# Nanobody substitutions against DNA-directed RNA polymerase

The target was a sequence from DNA-directed RNA polymerase: MREIKDVFLERNLSIRVKNPYPTALDVMEIASHFGKVVERENKLMTDGPRKFVKLVFDIEDNIDERSRTQIFFDIDGEANDIGWLNMRISAQIVSHMRTPVNIATETFEDFYETQIYPEIERKAKEKVRRAIETIEAKIA

The starting nanobody, numbered sequentially and not by an antibody scheme, was: EVQLVESGGGLVQTGDSLRLSCAASGSTLSGVVVAWFRQAPGKQRELVARVLRFGGINYADFAKVRFTISRDTAKQTVYLQMSSLRPEDTAVYYCAVFTYAGDYWGQGTQVTVSS

Computed backbone of the complex, before any changes:
Amino acid sequence: MREIKDVFLERNLSIRVKNPYPTALDVMEIASHFGKVVERENKLMTDGPRKFVKLVFDIEDNIDERSRTQIFFDIDGEANDIGWLNMRISAQIVSHMRTPVNIATETFEDFYETQIYPEIERKAKEKVRRAIETIEAKIA
Amino acid sequence: EVQLVESGGGLVQTGDSLRLSCAASGSTLSGVVVAWFRQAPGKQRELVARVLRFGGINYADFAKVRFTISRDTAKQTVYLQMSSLRPEDTAVYYCAVFTYAGDYWGQGTQVTVSS
Repeated sequence: MREIKDVFLERNLSIRVKNPYPTALDVMEIASHFGKVVERENKLMTDGPRKFVKLVFDIEDNIDERSRTQIFFDIDGEANDIGWLNMRISAQIVSHMRTPVNIATETFEDFYETQIYPEIERKAKEKVRRAIETIEAKIA
Repeated sequence: EVQLVESGGGLVQTGDSLRLSCAASGSTLSGVVVAWFRQAPGKQRELVARVLRFGGINYADFAKVRFTISRDTAKQTVYLQMSSLRPEDTAVYYCAVFTYAGDYWGQGTQVTVSS
């Protein structure tokens, strides 16, 4: 069995917001409609009038039995009198290739890469595109 | 500006249930994030549960099974139903509302769970 990881998107977005915390949570809530959320870090910290937000999570969504998309979100924000939110997004495909019984591995690898993987890639890119467009539309 | 007043805390026994209420005034609870946090002596304030702007709900791991958060926008009240209480649930419980304009916190209500 061979694992294929294909990072196909990296995106940075910075927006001015008065209160970054609910906006960061909105991003995670919207993203949850596109896959299973795995929350890595979720911090709201204050130091006098200053507020700091850190939200790190990823979402996973299956494409088929052996393939899934992962979208990673790294969101940080700060507010004093003026606030901002910076969001770094990356996406990858994780796919596992398993050679069927009685087929040569090299023959199946060629078939997989030319006949199977392109459709997985197309589906993954479309799903991620829709997720990012939806998020950007809601926070704009 | 939102003002928040918690109520319903007190001294209870292990295994008891308790319902906390948070009355909001000054602005609507519709379309905002509402949450309960708690702070035990000597510990940092931690999330218990929150209701997100579009209706999603998050619970801390310790609260998933035993606690239920809800929001009644008609009464402008946030609730935390707590069941199967344990001594480690002893803390001051805070209601919070997070809006685009700012964060609003109540003064807290003490919950003490005895053995």

All structures and binding outcomes here were estimated by computation, and none was measured.

## 1. R53S and Y100R

With R53S and Y100R, predicted affinity was essentially unchanged, so the starting design remained the current lead. In CDR2, Arg53 had formed a salt bridge with the target's Asp26. Serine made a hydrogen bond there instead and kept the backbone bond to target Glu29. In CDR3, Arg100 lost the tyrosine's backbone hydrogen bond to target Asn19 but gained its own salt bridge with Asp26. The gains and losses may have cancelled.

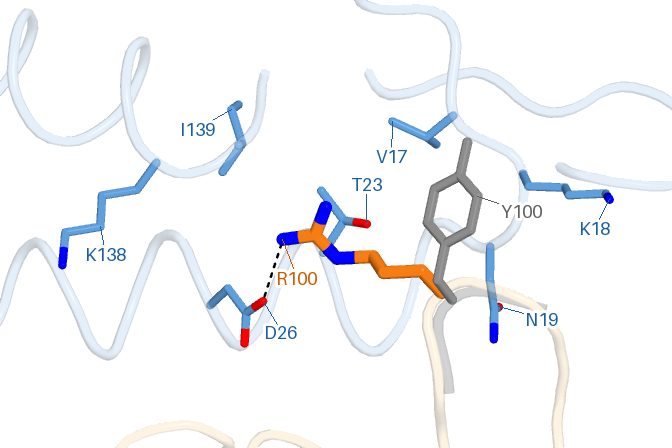
Y100R, with the old side chain in gray, the new one in orange, and target residues including Asn19 and Asp26 in blue. Only one of the repeated predictions is pictured each time, with dashes for its possible hydrogen bonds; the description keeps to bonds found in a majority of the models.

## 2. F54V

The F54V variant was predicted to bind far worse. Phe54 in CDR2 had rested against Asp26, Glu29 and Ile30 on a target helix, and with valine the nanobody could not be placed reliably. A short, branched side chain probably could not cover the same surface as the ring.

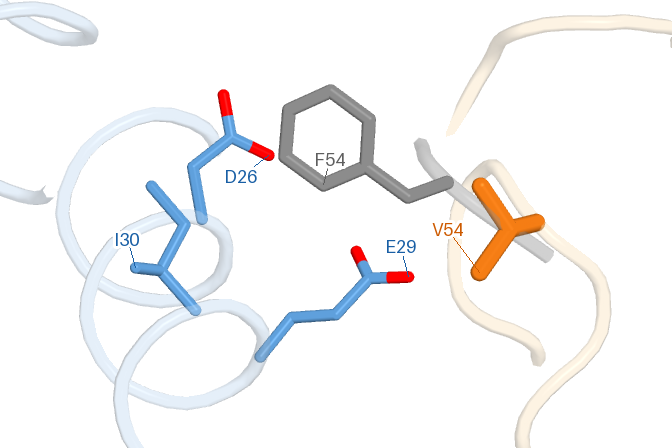
F54V beside target Asp26, Glu29 and Ile30.

## 3. R50K

Computed binding went down sharply with R50K. Arg50 in CDR2 had lain against target Leu25 and formed a salt bridge with Glu39, whereas the lysine variant had no dependable binding mode. Lysine preserved the charge, so arginine's longer reach or its flat guanidinium group may have been what mattered.

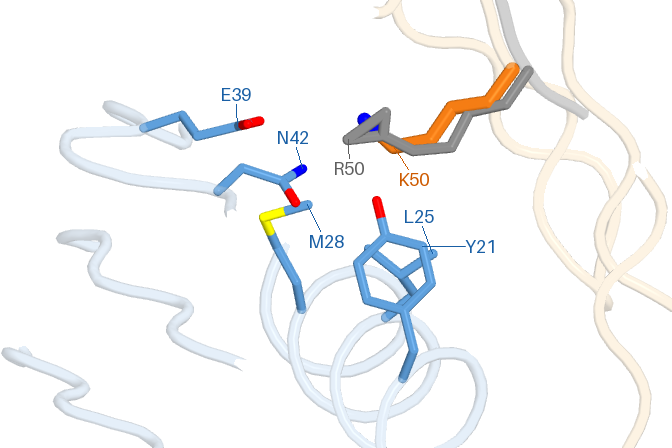
R50K among target residues including Tyr21, Leu25 and Glu39.

## 4. L52F

L52F increased predicted affinity, and this variant became the current lead. Leu52 in CDR2 had touched the target's Leu25 and Glu29. Phenylalanine kept those contacts and also reached Met28. The larger ring plausibly covered the helix face more fully, and methionine is generally a good partner for aromatic side chains.

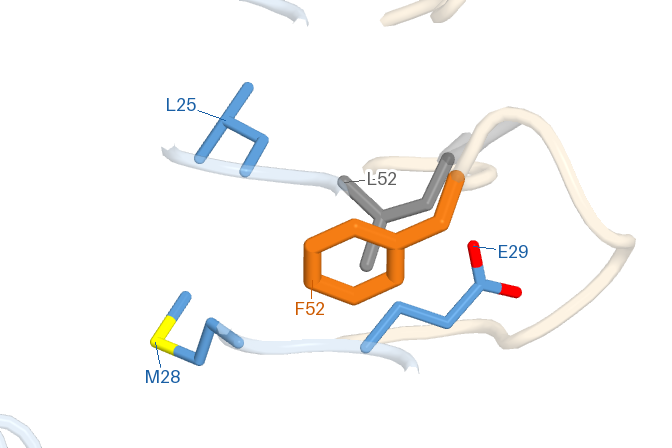
L52F beside target Leu25, Met28 and Glu29.

## 5. R50K and Y100K

Adding R50K and Y100K to the current lead was expected to reduce affinity greatly. No trustworthy complex emerged. Arg50 had still engaged target Leu25 and Glu39, while Tyr100 by this stage only grazed target Lys18 and Asn19. Given trial 3, R50K could have accounted for the drop, leaving the effect of Y100K unknown.

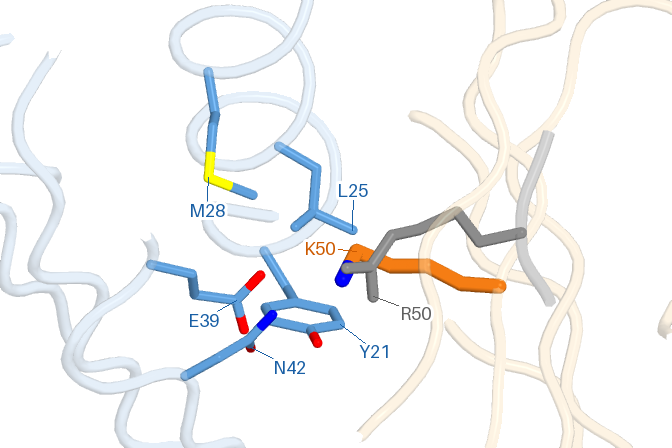
R50K with target Leu25, Glu39 and their neighbors.

## 6. V33Y and D103A

Predicted affinity was far lower with V33Y and D103A, and the nanobody's placement became uncertain. Val33 in CDR1 had sat against target Pro22 and Leu25. Asp103 in CDR3 had hydrogen-bonded to target Asn19 and paired with the positive charge of Lys51. Tyrosine may have crowded a snug site, and alanine could not supply aspartate's polar interactions, but neither substitution was tested alone.

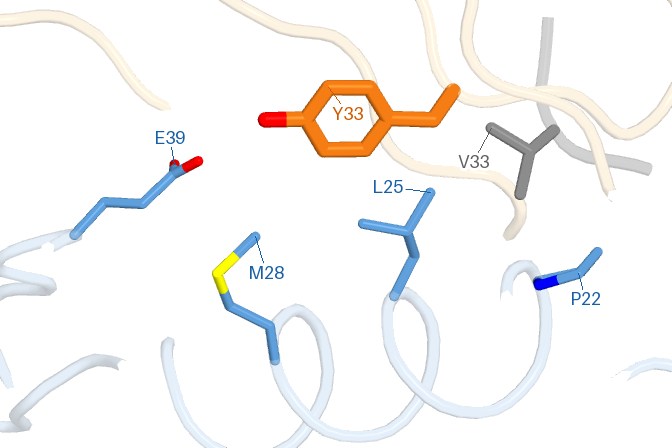
V33Y near target Pro22, Leu25, Met28 and Glu39.

## 7. F52L and T99E

Together, F52L and T99E were predicted to bind much worse than the current lead. Returning to leucine gave up the contact with target Met28 while keeping Leu25 and Glu29. In CDR3, Glu99 made the same backbone hydrogen bond to target Asn19 as threonine had. The lost packing was the visible difference, although the added negative charge could also have contributed.

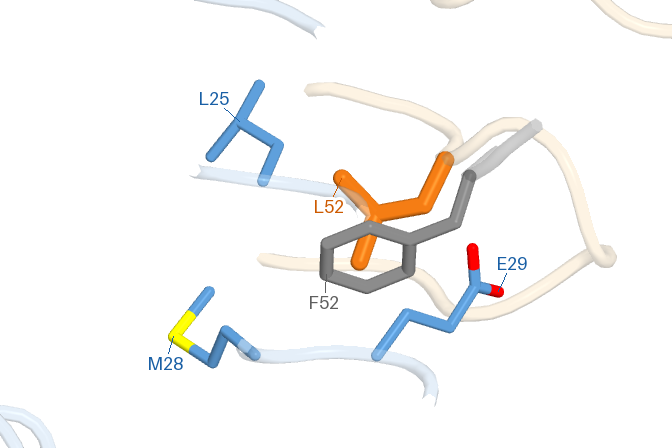
F52L next to target Leu25, Met28 and Glu29.

## 8. N58Q and Y100K

Computed binding went up with N58Q and Y100K, and both joined L52F in the current lead. Asn58 in CDR2 had scarcely reached target Glu39, but glutamine, longer by a methylene, hydrogen-bonded to it. Lys100 stayed peripheral, brushing target Lys18, Asn19 and Pro22. Meanwhile, the binder's Arg50 gained a hydrogen bond to target Tyr21, and its salt bridge with Glu39 was no longer seen in this design. The new hydrogen bonds offered a plausible explanation, but the gain could not be assigned to either substitution alone.

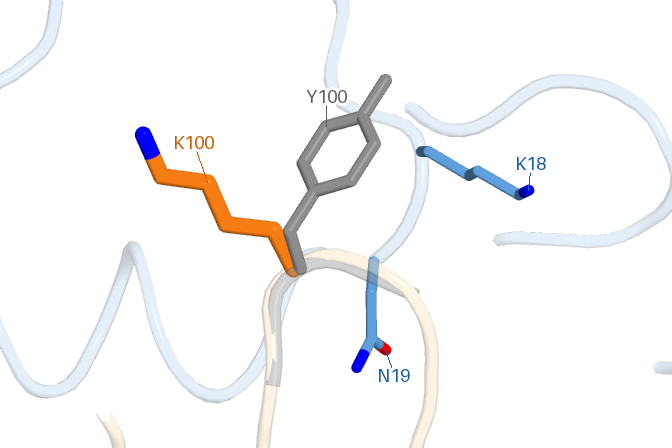
Y100K near target Lys18 and Asn19.

## 9. R50K

In this new background, R50K decreased predicted affinity steeply. Arg50 had been hydrogen-bonded to target Tyr21 and in contact with Leu25, and lysine again left the complex unresolved. Having Gln58 available for target Glu39 did not make the swap tolerable, which suggested that arginine supplied more than a counter-charge.

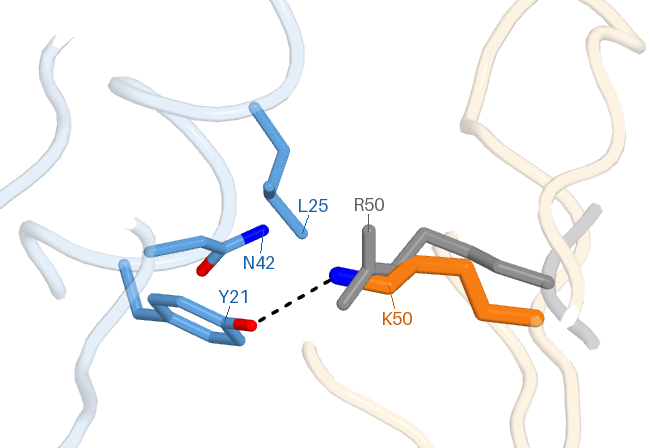
R50K with target Tyr21, Leu25 and Asn42.

## 10. F98M

F98M was expected to reduce affinity by a large margin. Phe98 in CDR3 had nestled among the target's Tyr21, Pro22 and Leu44, spanning a helix and a strand. Methionine retained only Tyr21. Hydrophobicity alone appeared insufficient, probably because a slim, flexible chain could not fill the patch as a rigid ring did.

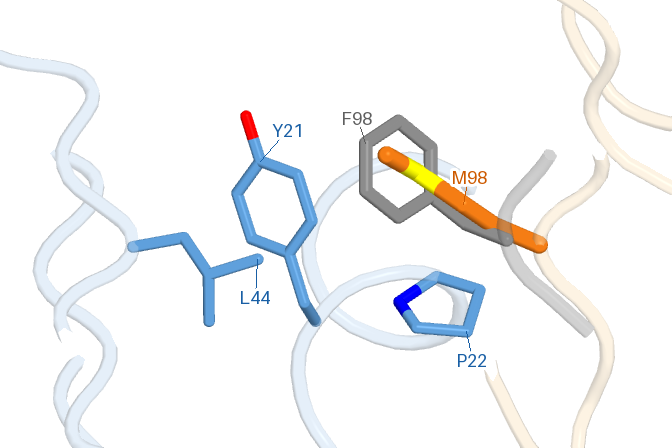
F98M beside target Tyr21, Pro22 and Leu44.

## 11. F52L

The reversion F52L, made alone, gave much lower predicted affinity. Leucine again touched target Leu25 and Glu29 but missed Met28, and the binder's Gln58 also lost its hydrogen bond to target Glu39. This isolated the value of Phe52 and suggested that its ring helped position the neighboring part of CDR2.

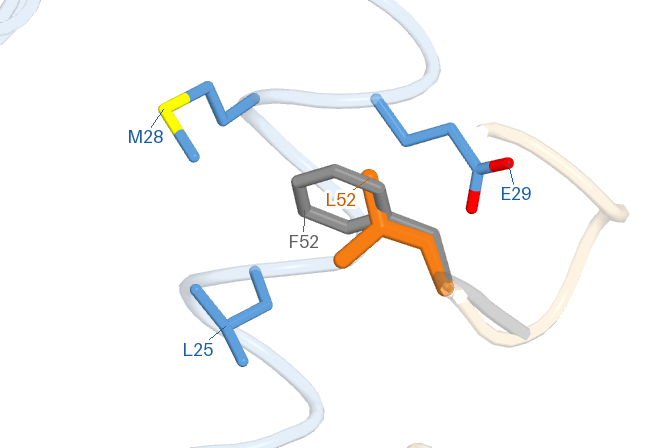
F52L with Leu25, Met28 and Glu29 of the target.

## 12. G55K

With G55K, the nanobody was predicted to bind far worse, and no convincing arrangement on the target was found. Gly55 had belonged to a CDR2 stretch, Arg53 through Gly56, whose backbone hydrogen-bonded to target Glu29. Glycine permits tight turns and close approach, so lysine may have distorted the loop or collided with the helix.

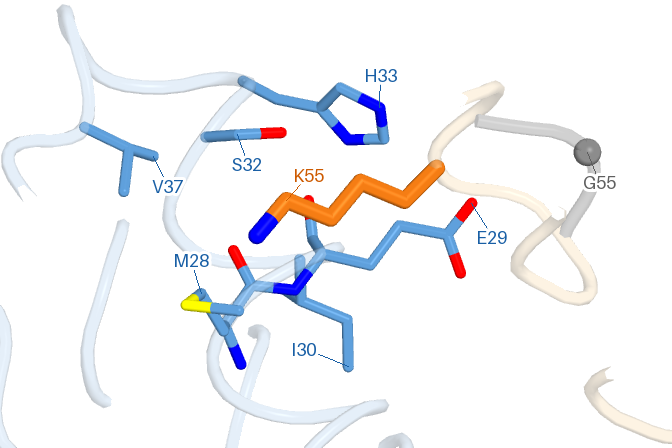
The G55K variant laid onto the earlier design's pose, with target residues including Glu29, Ser32 and His33.

## 13. F54R

Predicted affinity decreased with F54R. Arginine preserved the backbone bond to target Glu29 and still lay against Glu29 and Ile30. However, it lost the ring's contact with Asp26 and came up against target Lys138. Repulsion between those positive charges, along with the altered packing, was a likely cost.

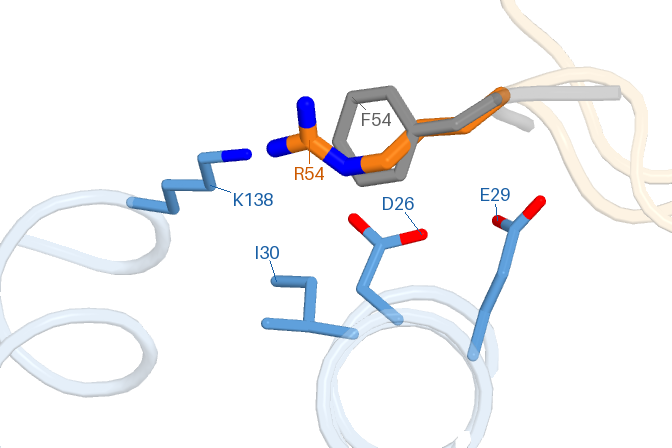
F54R among target Asp26, Glu29, Ile30 and Lys138.

## 14. F98M and T99S

Combining F98M with T99S sent computed binding far down. The current lead had held target Tyr21, Pro22 and Leu44 with Phe98, and Asn19 with the backbone of Thr99, but this variant could not be positioned with confidence. F98M had already been damaging alone. Serine did not rescue it, and its own effect remained unclear.

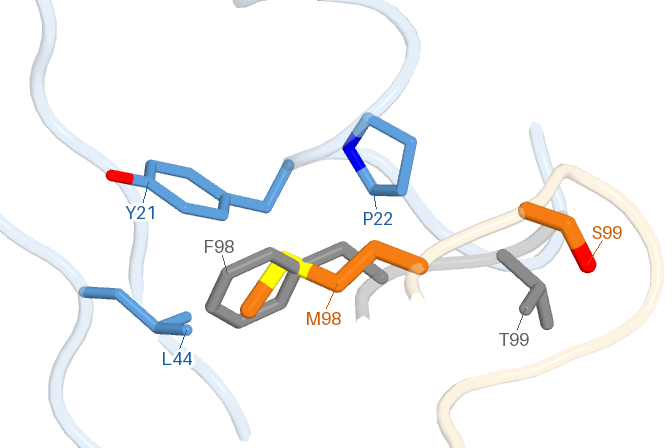
F98M and T99S with target Tyr21, Pro22 and Leu44.

## 15. R53Y

R53Y led to far lower predicted affinity. Arg53 had contacted target Asp26, formed a salt bridge with it, and bonded through its backbone to Glu29. Tyr53 found no consistent partner, and the nanobody adopted a different pose. Serine had been tolerated in trial 1, though alongside Arg100, so the trouble may have been the ring's bulk or the uncompensated loss of a partner for Asp26.

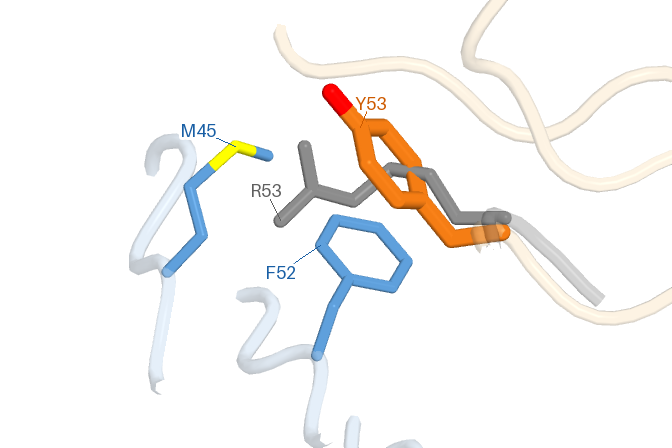
R53Y with the old binder laid onto the new pose, showing the target's Met45 and Phe52.

## 16. F54K and G102K

F54K with G102K was expected to reduce affinity severely, and the modelled complex was too uncertain to interpret. Phe54 had covered target Asp26, Glu29 and Ile30, while Gly102 in CDR3 had only skimmed target Asn19 and Lys51. Besides the loss of the ring, the new lysines might have met like charges at target Lys138 and Lys51, respectively. Their effects could not be separated.

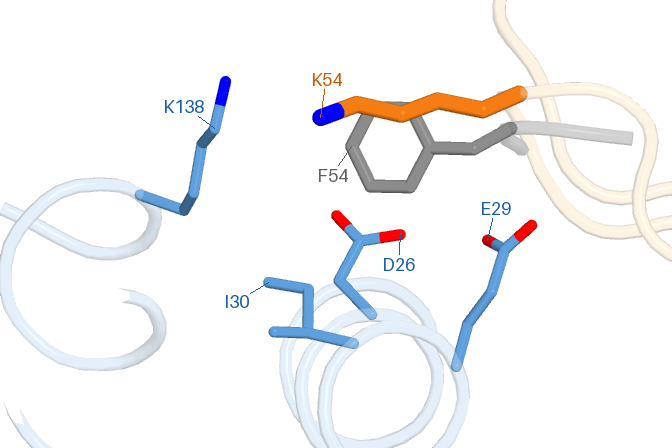
F54K near target Asp26, Glu29, Ile30 and Lys138.

## 17. R50L and G102N

The variant carrying R50L and G102N was predicted to bind worse, so the current lead stood. Leu50 kept contact with target Leu25 but could not hydrogen-bond to Tyr21. Asn102 gained a backbone hydrogen bond to target Asn19, and the binder's Ala101 settled against target Lys18, while Phe54 lost its contacts with target Asp26 and Ile30. The CDR3 gains apparently did not offset the CDR2 losses. The decline was milder than with R50K, but either substitution could have been the reason.

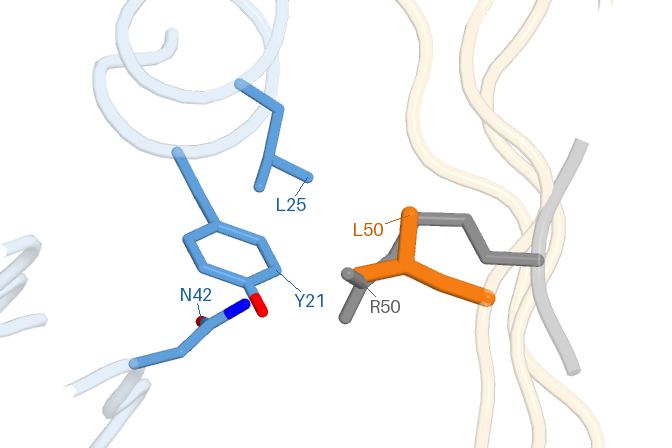
R50L beside target Tyr21, Leu25 and Asn42.

## The final design and what the target wants

The best design overall came from trial 8. It carried L52F, N58Q and Y100K, and was predicted to bind far better than the starting nanobody, with a confidently modelled interface.

Its sequence was: EVQLVESGGGLVQTGDSLRLSCAASGSTLSGVVVAWFRQAPGKQRELVARVFRFGGIQYADFAKVRFTISRDTAKQTVYLQMSSLRPEDTAVYYCAVFTKAGDYWGQGTQVTVSS

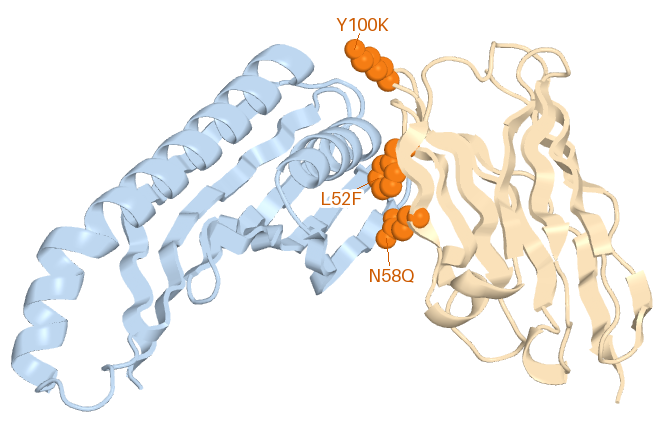
The whole final complex, with the target in pale blue, the binder in pale orange, and the L52F, N58Q and Y100K side chains as orange spheres.

The predictions favored aromatic rings along the target's helical surface from Tyr21 to Ile30. The binder's Phe52 covered Leu25, Met28 and Glu29, its Phe54 covered Asp26, Glu29 and Ile30, and its Phe98 joined Tyr21 and Pro22 to Leu44. Every non-aromatic alternative tried at these positions fared worse.

Around that core, they favored well-placed polar groups: Arg50 for target Tyr21, Arg53 for target Asp26, and a CDR2 backbone gripping target Glu29 with glycine at position 55. Gln58 for target Glu39, Asp103 for target Asn19 and Lys51, and a compact Val33 against target Leu25 also belonged to the preferred interface, although their support came only from paired substitutions. Binder position 100 appeared more permissive.

By these predictions, the things to avoid were lysine at binder positions 50 and 55, tyrosine at 53, and positive charge at 54 near target Lys138. Preserving charge or hydrophobicity was no guarantee, as R50K and F98M both greatly lowered predicted affinity.